# Mutating a minibinder against ribosomal RNA small subunit methyltransferase I

The target was bacterial ribosomal RNA small subunit methyltransferase I, an enzyme that methylates 16S ribosomal RNA. Its binding site centred on an arginine-rich helix and a neighbouring strand.

Target sequence: MRPPDPPFHGSWSGGHPRPPDPRPRLRQGLPRRPAAGVALRRARRRDRGPGRPLARPRVSRLFVVATPIGNLEDVSARALRVLAEVGAIAAEDTRVTARLLGRHGIRKPLISYRAPVERRGLPRVLAALDEHDVALVSDAGTPSVSDPGQVLVTAAWEAGHTVVPIPGPSSVTAALSIAGYGGPGFSFLGYLPRKPGEMRRLLATLIDDPRPAVAFESPYRARKSLALLAEVLPDRQLTLARELTKLHEQLLRGTAAEVGAALGDNVRGEITLVISGKARTPRA

Starting minibinder, 88 residues: MLKFKDAPAPAFTIIIQDEDGDVFPPFGVPEREEEYTDEEIDATADEVLEEYLESKGLEPSDLEIGLEVDPDPEGPRKYNTVFVRRKR

Modelled complex:
Amino acid sequence: MRPPDPPFHGSWSGGHPRPPDPRPRLRQGLPRRPAAGVALRRARRRDRGPGRPLARPRVSRLFVVATPIGNLEDVSARALRVLAEVGAIAAEDTRVTARLLGRHGIRKPLISYRAPVERRGLPRVLAALDEHDVALVSDAGTPSVSDPGQVLVTAAWEAGHTVVPIPGPSSVTAALSIAGYGGPGFSFLGYLPRKPGEMRRLLATLIDDPRPAVAFESPYRARKSLALLAEVLPDRQLTLARELTKLHEQLLRGTAAEVGAALGDNVRGEITLVISGKARTPRA
Amino acid sequence: MLKFKDAPAPAFTIIIQDEDGDVFPPFGVPEREEEYTDEEIDATADEVLEEYLESKGLEPSDLEIGLEVDPDPEGPRKYNTVFVRRKR
């Protein structure tokens, strides 16, 4: 049995004691020679001489790369090629992305780029773009739909680089494609507001909107949001998509009241909601 | 030619992460018939860490070094994160 908490606590031991369970510890006394067949190339550290000009800045490509939203089969061959060819990958969670890269044998450095550290990550990604192409990924789906990726994309354009989309998964388009609601386009609302007053104001804007709307919701707030939807938009058709592309994918359709009744008590996983547009008023 | 289409999932992966959250190129070790021992995994982590140090022009004495095993439903030592940070 393994506890869910991180196993790492406290300082490293020079005697390399193993943790109480058989968890690994990094031994003091590094480095060792790689006798077991890993070809470590000892790079001679050499300062570049003073006054030697750096290579002139290049125009590089920032690839905006979509990744799977739940099913690893959804990674495109072009996404994998780009990830294997760029000089660095800017990622929201570098450990999550490292697992994807490891599964595909891709050895590339990852630069942490997420909203809390965006200011620090941005100069490092721009510096990487001065040397080579860079890919931007998120933990799932299509990056730059949210604020952190937008800042990097804007900065890359302003620095004179090109930005290249690598198409792929998006929970927004996946949910919309199976909802079947017509209209003159759609709107994307992001995450639904947590405060009921803000939610009611948002939903009021949808009363006369002929466009379907796509929104994200947390599993823990789904019932509260459906209740407000039933209050403000009682007759509007919804499609609730939970765990898209995953083994336990669930699609529920109906009014907010019907979807709420069909939604079990133990709601887990990411939710994408599609709210139909205003139905055409019949001519009497 | 990229080998990602033909490569099986690795038996374990070494991840070096610094205090900025950046990750040195992850290193996956192929599966074999016998399970890798903790000592073999630790030795691989030491080798990858040595490569990291050389790439940054650092010595082990410049860093505080630790090992963190991420919670992962696929297994306890599938992913091994060596966390590094500069000493003050």
């Amino acid at each position: 049995m393994r506890p869910p908490d991180p196993p790492f606590h406290g300082s490293w031991s020079g005697g390399h004691p193993r943790p109480p369970d058989p968890r690994p510890r990094l031994r003091q006394g590094l480095p060792r020679r790689p006798a077991a067949g890993v070809a470590l190339r000892r790079a001679r550290r050499r300062d570049r001489g003073p006054g030697r000009p750096l290579a002139r800045p290049r125009v590089s490509r920032l690839f905006v790369v979509a990744t799977p939203i739940g099913n690893l089969e959804d990674v495109s061959a072009r996404a994998l090629r780009v990830l294997a060819e760029v000089g660095a990958i800017a990622a929201e969670d570098t450990r999550v992305t490292a697992r994807l890269l490891g599964r595909h044998g891709i050895r590339k450095p990852l630069i942490s780029y997420r909203a809390p550290v965006e200011r620090r990550g941005l100069p490092r990604v721009l510096a990487a773009l001065d040397e080579h192409d860079v890919a931007l990924v998120s933990d799932a789906g299509t990056p730059s739909v949210s604020d952190p990726g937008q800042v990097l994309v804007t900065a890359a354009w302003e620095a004179g680089h090109t930005v290249v989309p690598i198409p792929g998964p998006s929970s927004v388009t996946a949910a919309l494609s199976i909802a079947g609601y017509g209209g003159p386009g759609f709107s994307f609302l992001g995450y639904l507001p947590r405060k009921p007053g803000e939610m009611r104001r948002l939903l009021a804007t949808l009363i006369d909107d002929p466009r379907p709307a796509v929104a994200f919701e947390s599993p823990y707030r789904a019932r509260k949001s459906l209740a407000l939807l039933a209050e403000v938009l009682p007759d509007r058709q919804l499609t609730l998509a939970r765990e898209l592309t995953k083994l336990h994918e669930q699609l529920l359709r109906g009014t907010a009241a019907e979807v709420g009744a069909a939604l079990g008590d133990n709601v887990r996983g990411e939710i994408t909601l599609v709210i139909s547009g205003k139905a055409r008023t019949p001519r009497a | 030619m990229l080998k990602f289409k033909d490569a099986p999932a690795p038996a374990f992966t070494i991840i070096i992460q610094d205090e900025d959250g950046d990750v040195f190129p992850p290193f996956g070790v192929p599966e074999r018939e016998e399970e890798y021992t903790d000592e073999e995994i630790d030795a691989t982590a030491d080798e990858v860490l040595e490569e990291y140090l050389e790439s940054k022009g650092l010595e082990p004495s410049d860093l505080e070094i630790g090992l963190e095993v991420d919670p992962d439903p696929e297994g306890p030592r599938k992913y091994n994160t060596v966390f590094v940070r500069r000493k003050r």

Every outcome below rests on interface scores computed from predicted structures, with nothing measured experimentally. In each round, a script mutated the template, meaning the best design so far. Target residues are labelled as such, and all others belong to the binder.

## 1. V23N, E64F and E68F

Together, V23N, E64F and E68F gave a far poorer predicted binder, and the starting design remained the template. V23 had rested against target T94 and L110, sharing a backbone hydrogen bond with the latter, while E68 had formed a salt bridge with target R95. E64 had no stable partner. The variant could not be placed reliably, so a polar group at a packed position and a lost charge pair were only plausible causes.

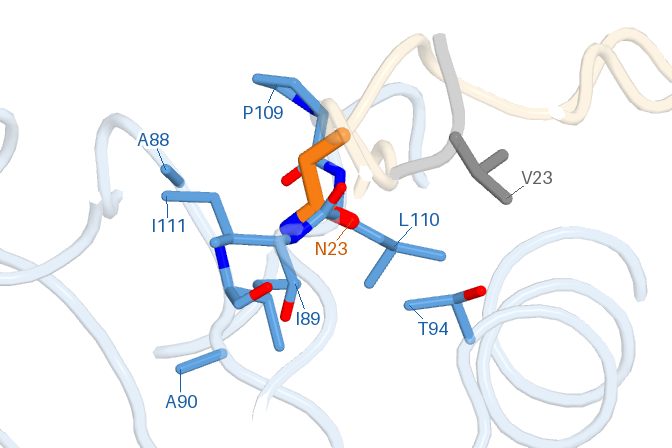
V23N near target T94, P109 and L110, with the old side chain gray, the new one orange and target residues blue. Throughout, dashed lines are the polar contacts of just the one model drawn; the text counts only contacts that most of the models share.

## 2. F27V and L49Q

The pair F27V and L49Q was predicted to be very harmful and was discarded. The ring of F27, on strand 3, had lain against target V38 and R107, whereas helical L49 only grazed target L30. No dependable complex emerged. Valine may have been too short, or glutamine may have disturbed the helix's packing.

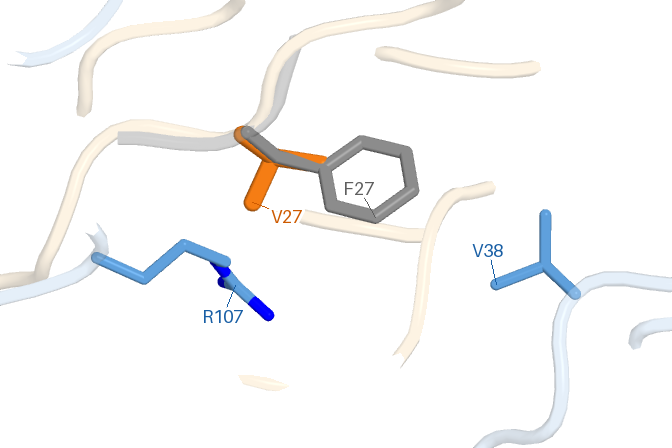
F27V beside target V38 and R107.

## 3. L2D, E68D and V69I

With L2D, E68D and V69I, the design was far inferior by the score, and the template stood. Loop residue L2 had touched target R81, and on strand 4 only E68 of the two mutated residues had engaged the target. Aspartate kept the charge but perhaps lacked the reach to target R95, although the predicted arrangement was too uncertain to tell.

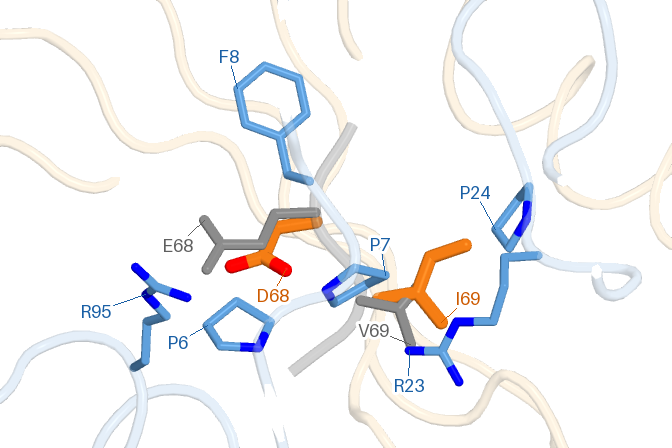
E68D and V69I with target F8, R23 and R95.

## 4. D38N and E59D

D38N and E59D produced a much poorer predicted binder and were dropped. Neither helical D38 nor loop residue E59 had a persistent target contact, yet the variant lacked a credible binding mode. The contacts did not explain this.

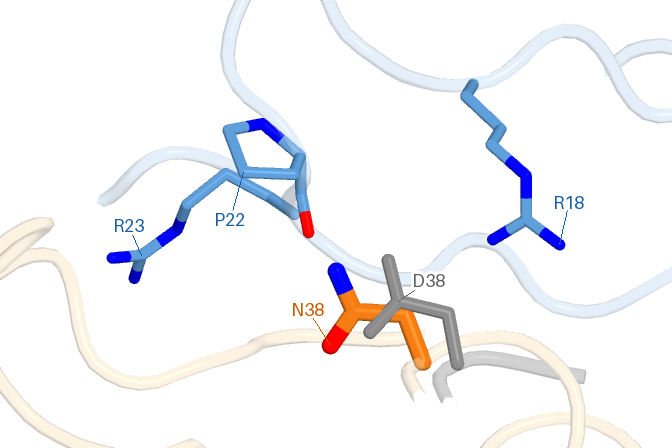
D38N with target R18, P22 and R23.

## 5. D20G and L49V

Combining D20G with L49V was predicted to be strongly harmful, and neither was kept. From its loop, D20 had paired with target R120 and leaned on target R124, while L49 was peripheral. The new complex was poorly defined. Glycine removed an acid suited to these arginines and may also have loosened the loop.

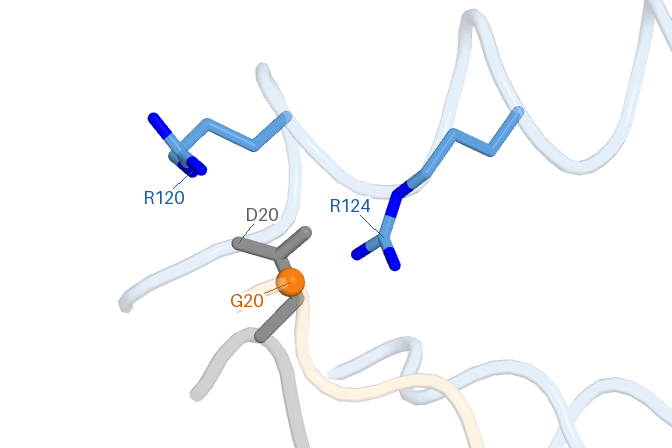
D20G beside target R120 and R124.

## 6. A7Y, D20T and P26R

The variant carrying A7Y, D20T and P26R was far inferior by the score and was set aside. A7 had only brushed target R103, but P26 on strand 3 had nestled against target A98 and L101, its backbone hydrogen-bonded to target R107. No reliable placement was found. Arginine probably suited this nonpolar patch in basic surroundings poorly, and threonine could not preserve the salt bridge of D20.

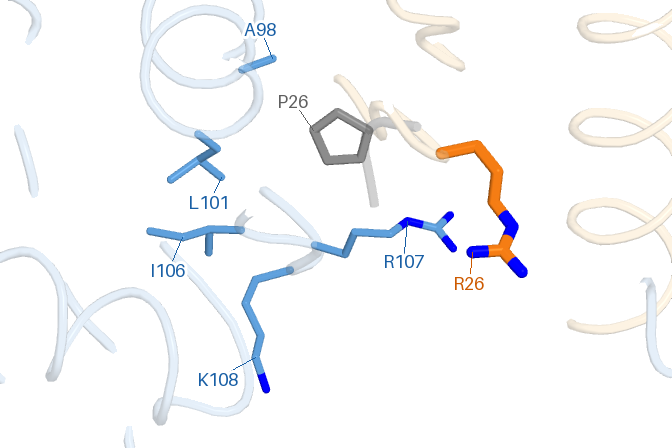
P26R among target A98, L101 and R107.

## 7. G21L and E68Y

G21L with E68Y made a far poorer predicted binder, leaving the template unchanged. The backbone of G21, on strand 2, had hydrogen-bonded to target T94. Leucine may have crowded this close approach, while tyrosine removed the charge facing target R95. Without a trustworthy model of the complex, the new contacts were unknown.

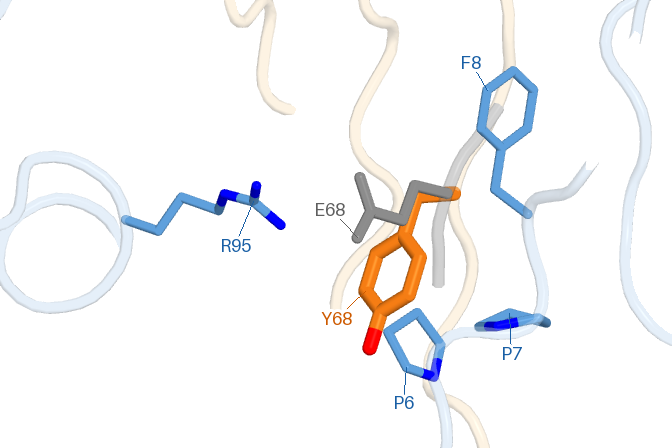
E68Y near target P7, F8 and R95.

## 8. P8E, E59K and E74Y

The loop mutations P8E, E59K and E74Y were predicted to be helpful together, and all entered the template. None of the original residues had held a steady target contact. The binder shifted and E8 lightly touched target R103, while K59 and Y74 had no lasting partners. An acid near arginine may have contributed, but so faint a contact explained little.

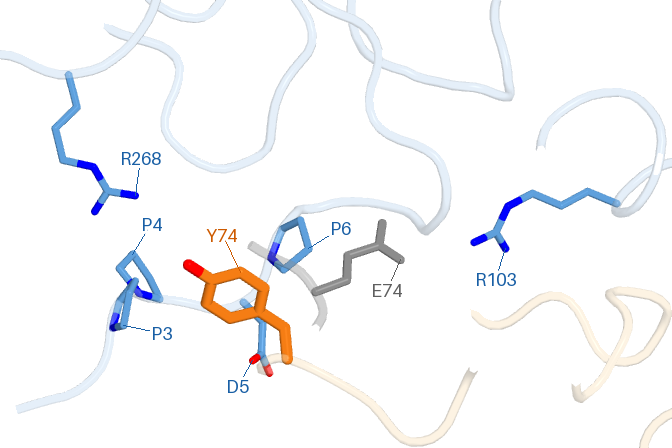
E74Y with target P4, D5, R103 and R268.

## 9. P26G and E47Y

Against the new template, the P26G and E47Y variant was far inferior by the score and was rejected. The binder sat differently: G26 merely grazed target R107, without proline's packing or backbone hydrogen bond, and helical Y47 lost the contact that E47 had made with target L40. Proline's rigid, nonpolar ring may have helped seat strand 3.

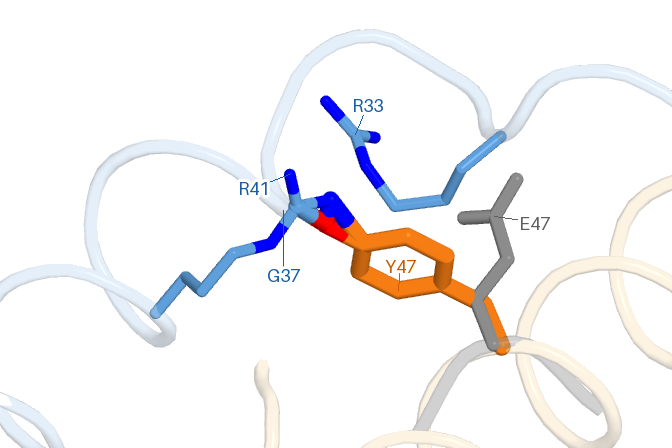
E47Y with target R33, G37 and R41.

## 10. F4V, E39D and E68Y

F4V, E39D and E68Y yielded a poorer predicted binder and were not retained. In a shifted complex, Y68 only skimmed target R95, where glutamate had formed a salt bridge. Position 4 had no stable contact before or after, and position 39 lost a marginal one with target R33. The missing salt bridge was the likeliest cause, although it was not isolated.

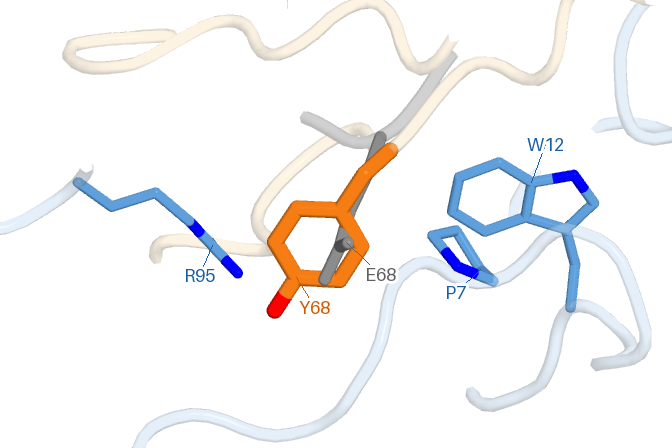
E68Y beside target P7, W12 and R95.

## 11. E47Y, Y74L and F83L

As a set, E47Y, Y74L and F83L were predicted to be harmless but offered no gain, so the template was kept. Despite a shift, position 47 still met target L40, position 74 remained unengaged, and position 83 still brushed target R95. Elsewhere, Q17 gained a hydrogen bond to target R95. Tolerance of E47Y here pointed toward P26G as the problem in round 9.

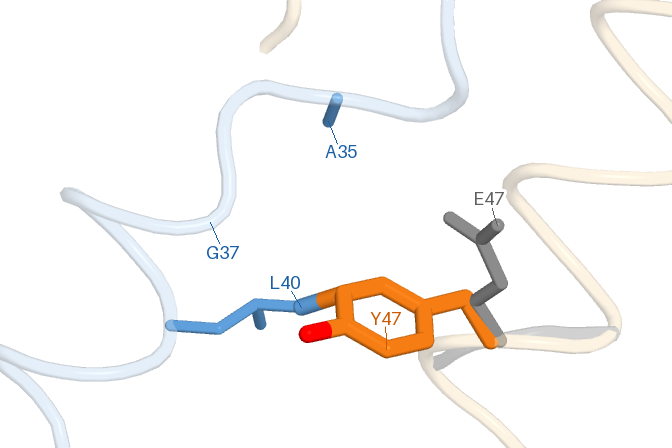
E47Y near target A35, G37 and L40.

## 12. Q17F and E68A

Introducing Q17F and E68A left the design far inferior by the score, and both were discarded. Q17, on strand 1, had hydrogen-bonded to target T94 and lain against target R95, the partner of E68. Neither replacement side chain could supply these polar interactions, which may explain why no convincing complex was predicted.

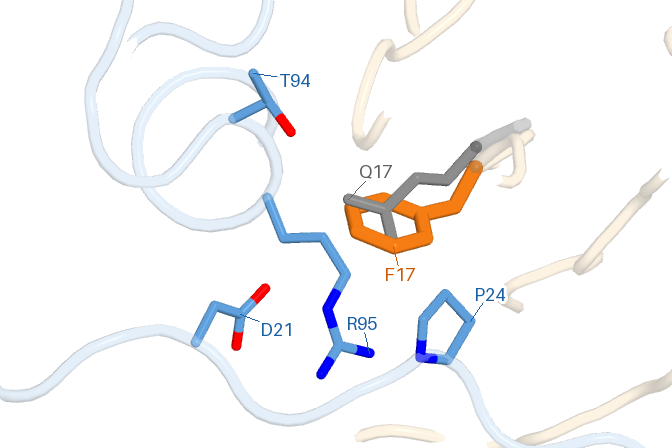
Q17F beside target T94 and R95.

## 13. P25Y, A43I and E54A

P25Y, A43I and E54A were jointly predicted to be very harmful and went no further. Loop residue P25 had fitted against target R107, K108 and P109, with a backbone hydrogen bond to the arginine. On the helix, A43 had scarcely reached target R33, and E54 had no steady partner in this template. The variant's placement was uncertain, but tyrosine may have distorted the closely fitted loop.

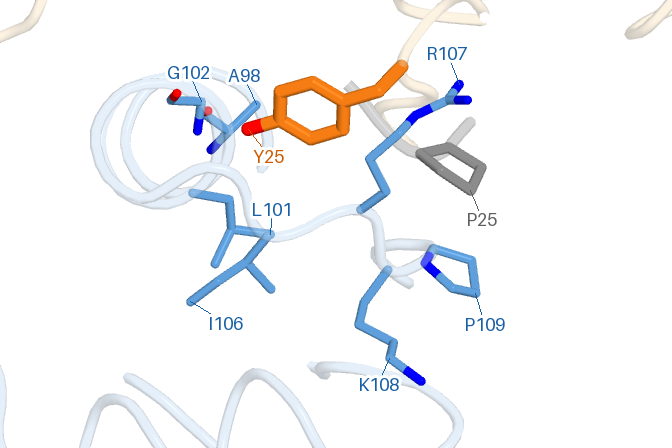
P25Y among target R107, K108 and P109.

## 14. P10N and Y74F

P10N and Y74F gave a far better predicted binder, which became the template. The binder adopted a different pose, in which N10 gave up proline's contact with target R103 and F74 settled against target K246 and L247. Y74 had made no steady contact, and losing its hydroxyl plausibly favored packing against the leucine and the lysine's hydrocarbon stem. Neither mutation was tried alone, so the gain belonged to the pair.

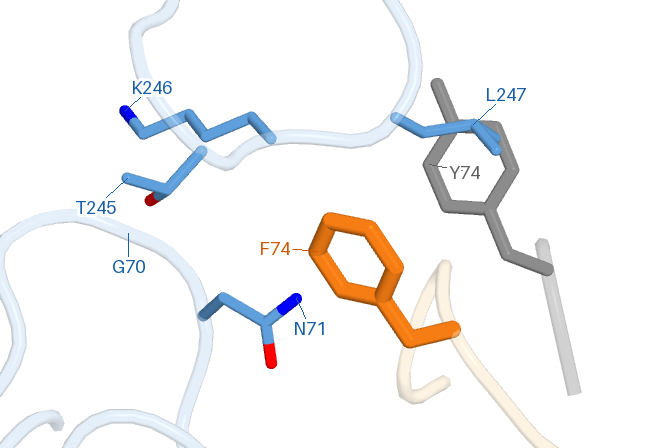
Y74F near target N71, K246 and L247.

## 15. P26D, F27Q and D72W

The combination of P26D, F27Q and D72W was far inferior by the score and was dropped. P26 had covered target A98 and L101, F27 had leaned on target R107, and loop residue D72 had formed a salt bridge with target R103. No reliable arrangement remained, perhaps because two packing residues became polar while a charge pair was removed.

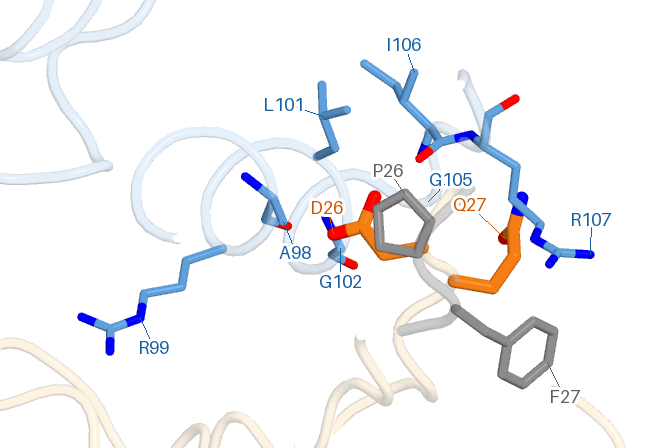
P26D and F27Q with target A98, L101 and R107.

## 16. P25V and E68A

Pairing P25V with E68A made a much poorer predicted binder, so the template held. Valine lacked the ring that constrained the backbone beside target R107, and alanine could not pair with target R95. Either loss could have mattered, and the model was too uncertain to reveal new contacts.

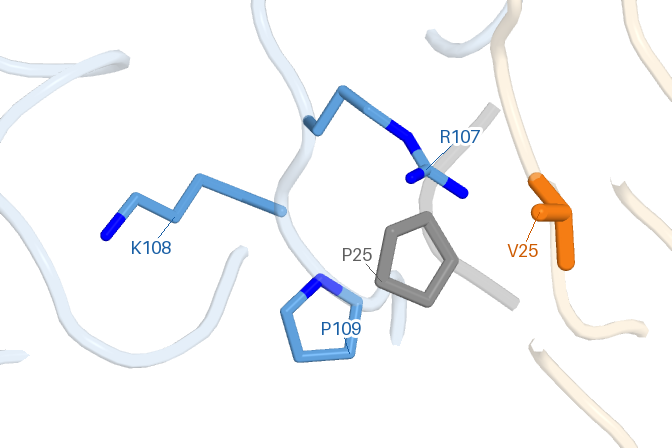
P25V beside target R107, K108 and P109.

## 17. V23L and F27W

V23L and F27W were predicted to be severely harmful together and were not adopted. Both preserved hydrophobic character but added bulk, at position 23 against target T94 and L110 and at position 27 against target R107. The absence of a well-defined complex suggested a size or shape limit at one or both sites.

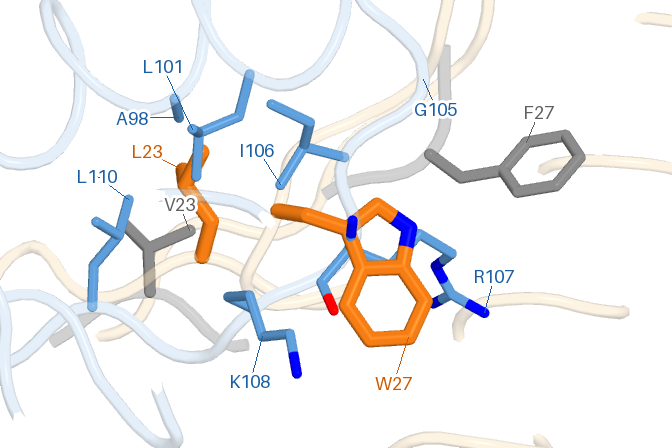
V23L and F27W with target L101, R107 and L110.

## The final design and what the target favors

The best design came from round 14 and was a far better predicted binder than the start. It carried P8E, P10N, E59K and E74F, the last by way of tyrosine.

Final sequence: MLKFKDAEANAFTIIIQDEDGDVFPPFGVPEREEEYTDEEIDATADEVLEEYLESKGLKPSDLEIGLEVDPDPFGPRKYNTVFVRRKR

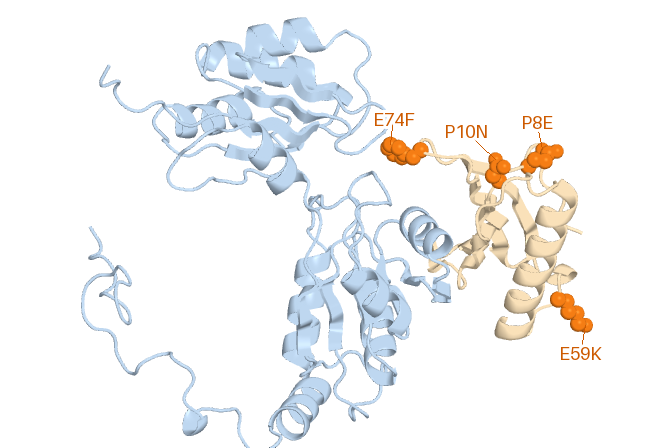
The final complex, with the target pale blue, the binder pale orange and side chains that differ from the start as orange spheres.

The predictions favored a compact segment running along the target's helix and strand: glycine at 21 beside target T94, valine at 23 against target L110, prolines at 25 and 26 around target R107, and phenylalanine at 27. Around it, they favored a hydrogen-bonding glutamine at 17 and acids facing the arginines. D20 paired with target R120, D22 with target R124, E51 with target R107, E68 with target R95, D70 with target R95 and R99, and D72 with target R103, although positions 22, 51 and 70 were never varied. Phenylalanine at 74, introduced with asparagine at 10, added nonpolar packing on the target loop bearing K246 and L247.

The predictions disfavored variants that replaced P25 or P26, removed the acid at 20, shortened or neutralized E68, or changed the size or polarity of positions 17, 21, 23 and 27. Because mutations always came in groups, these preferences remained inferences about individual positions.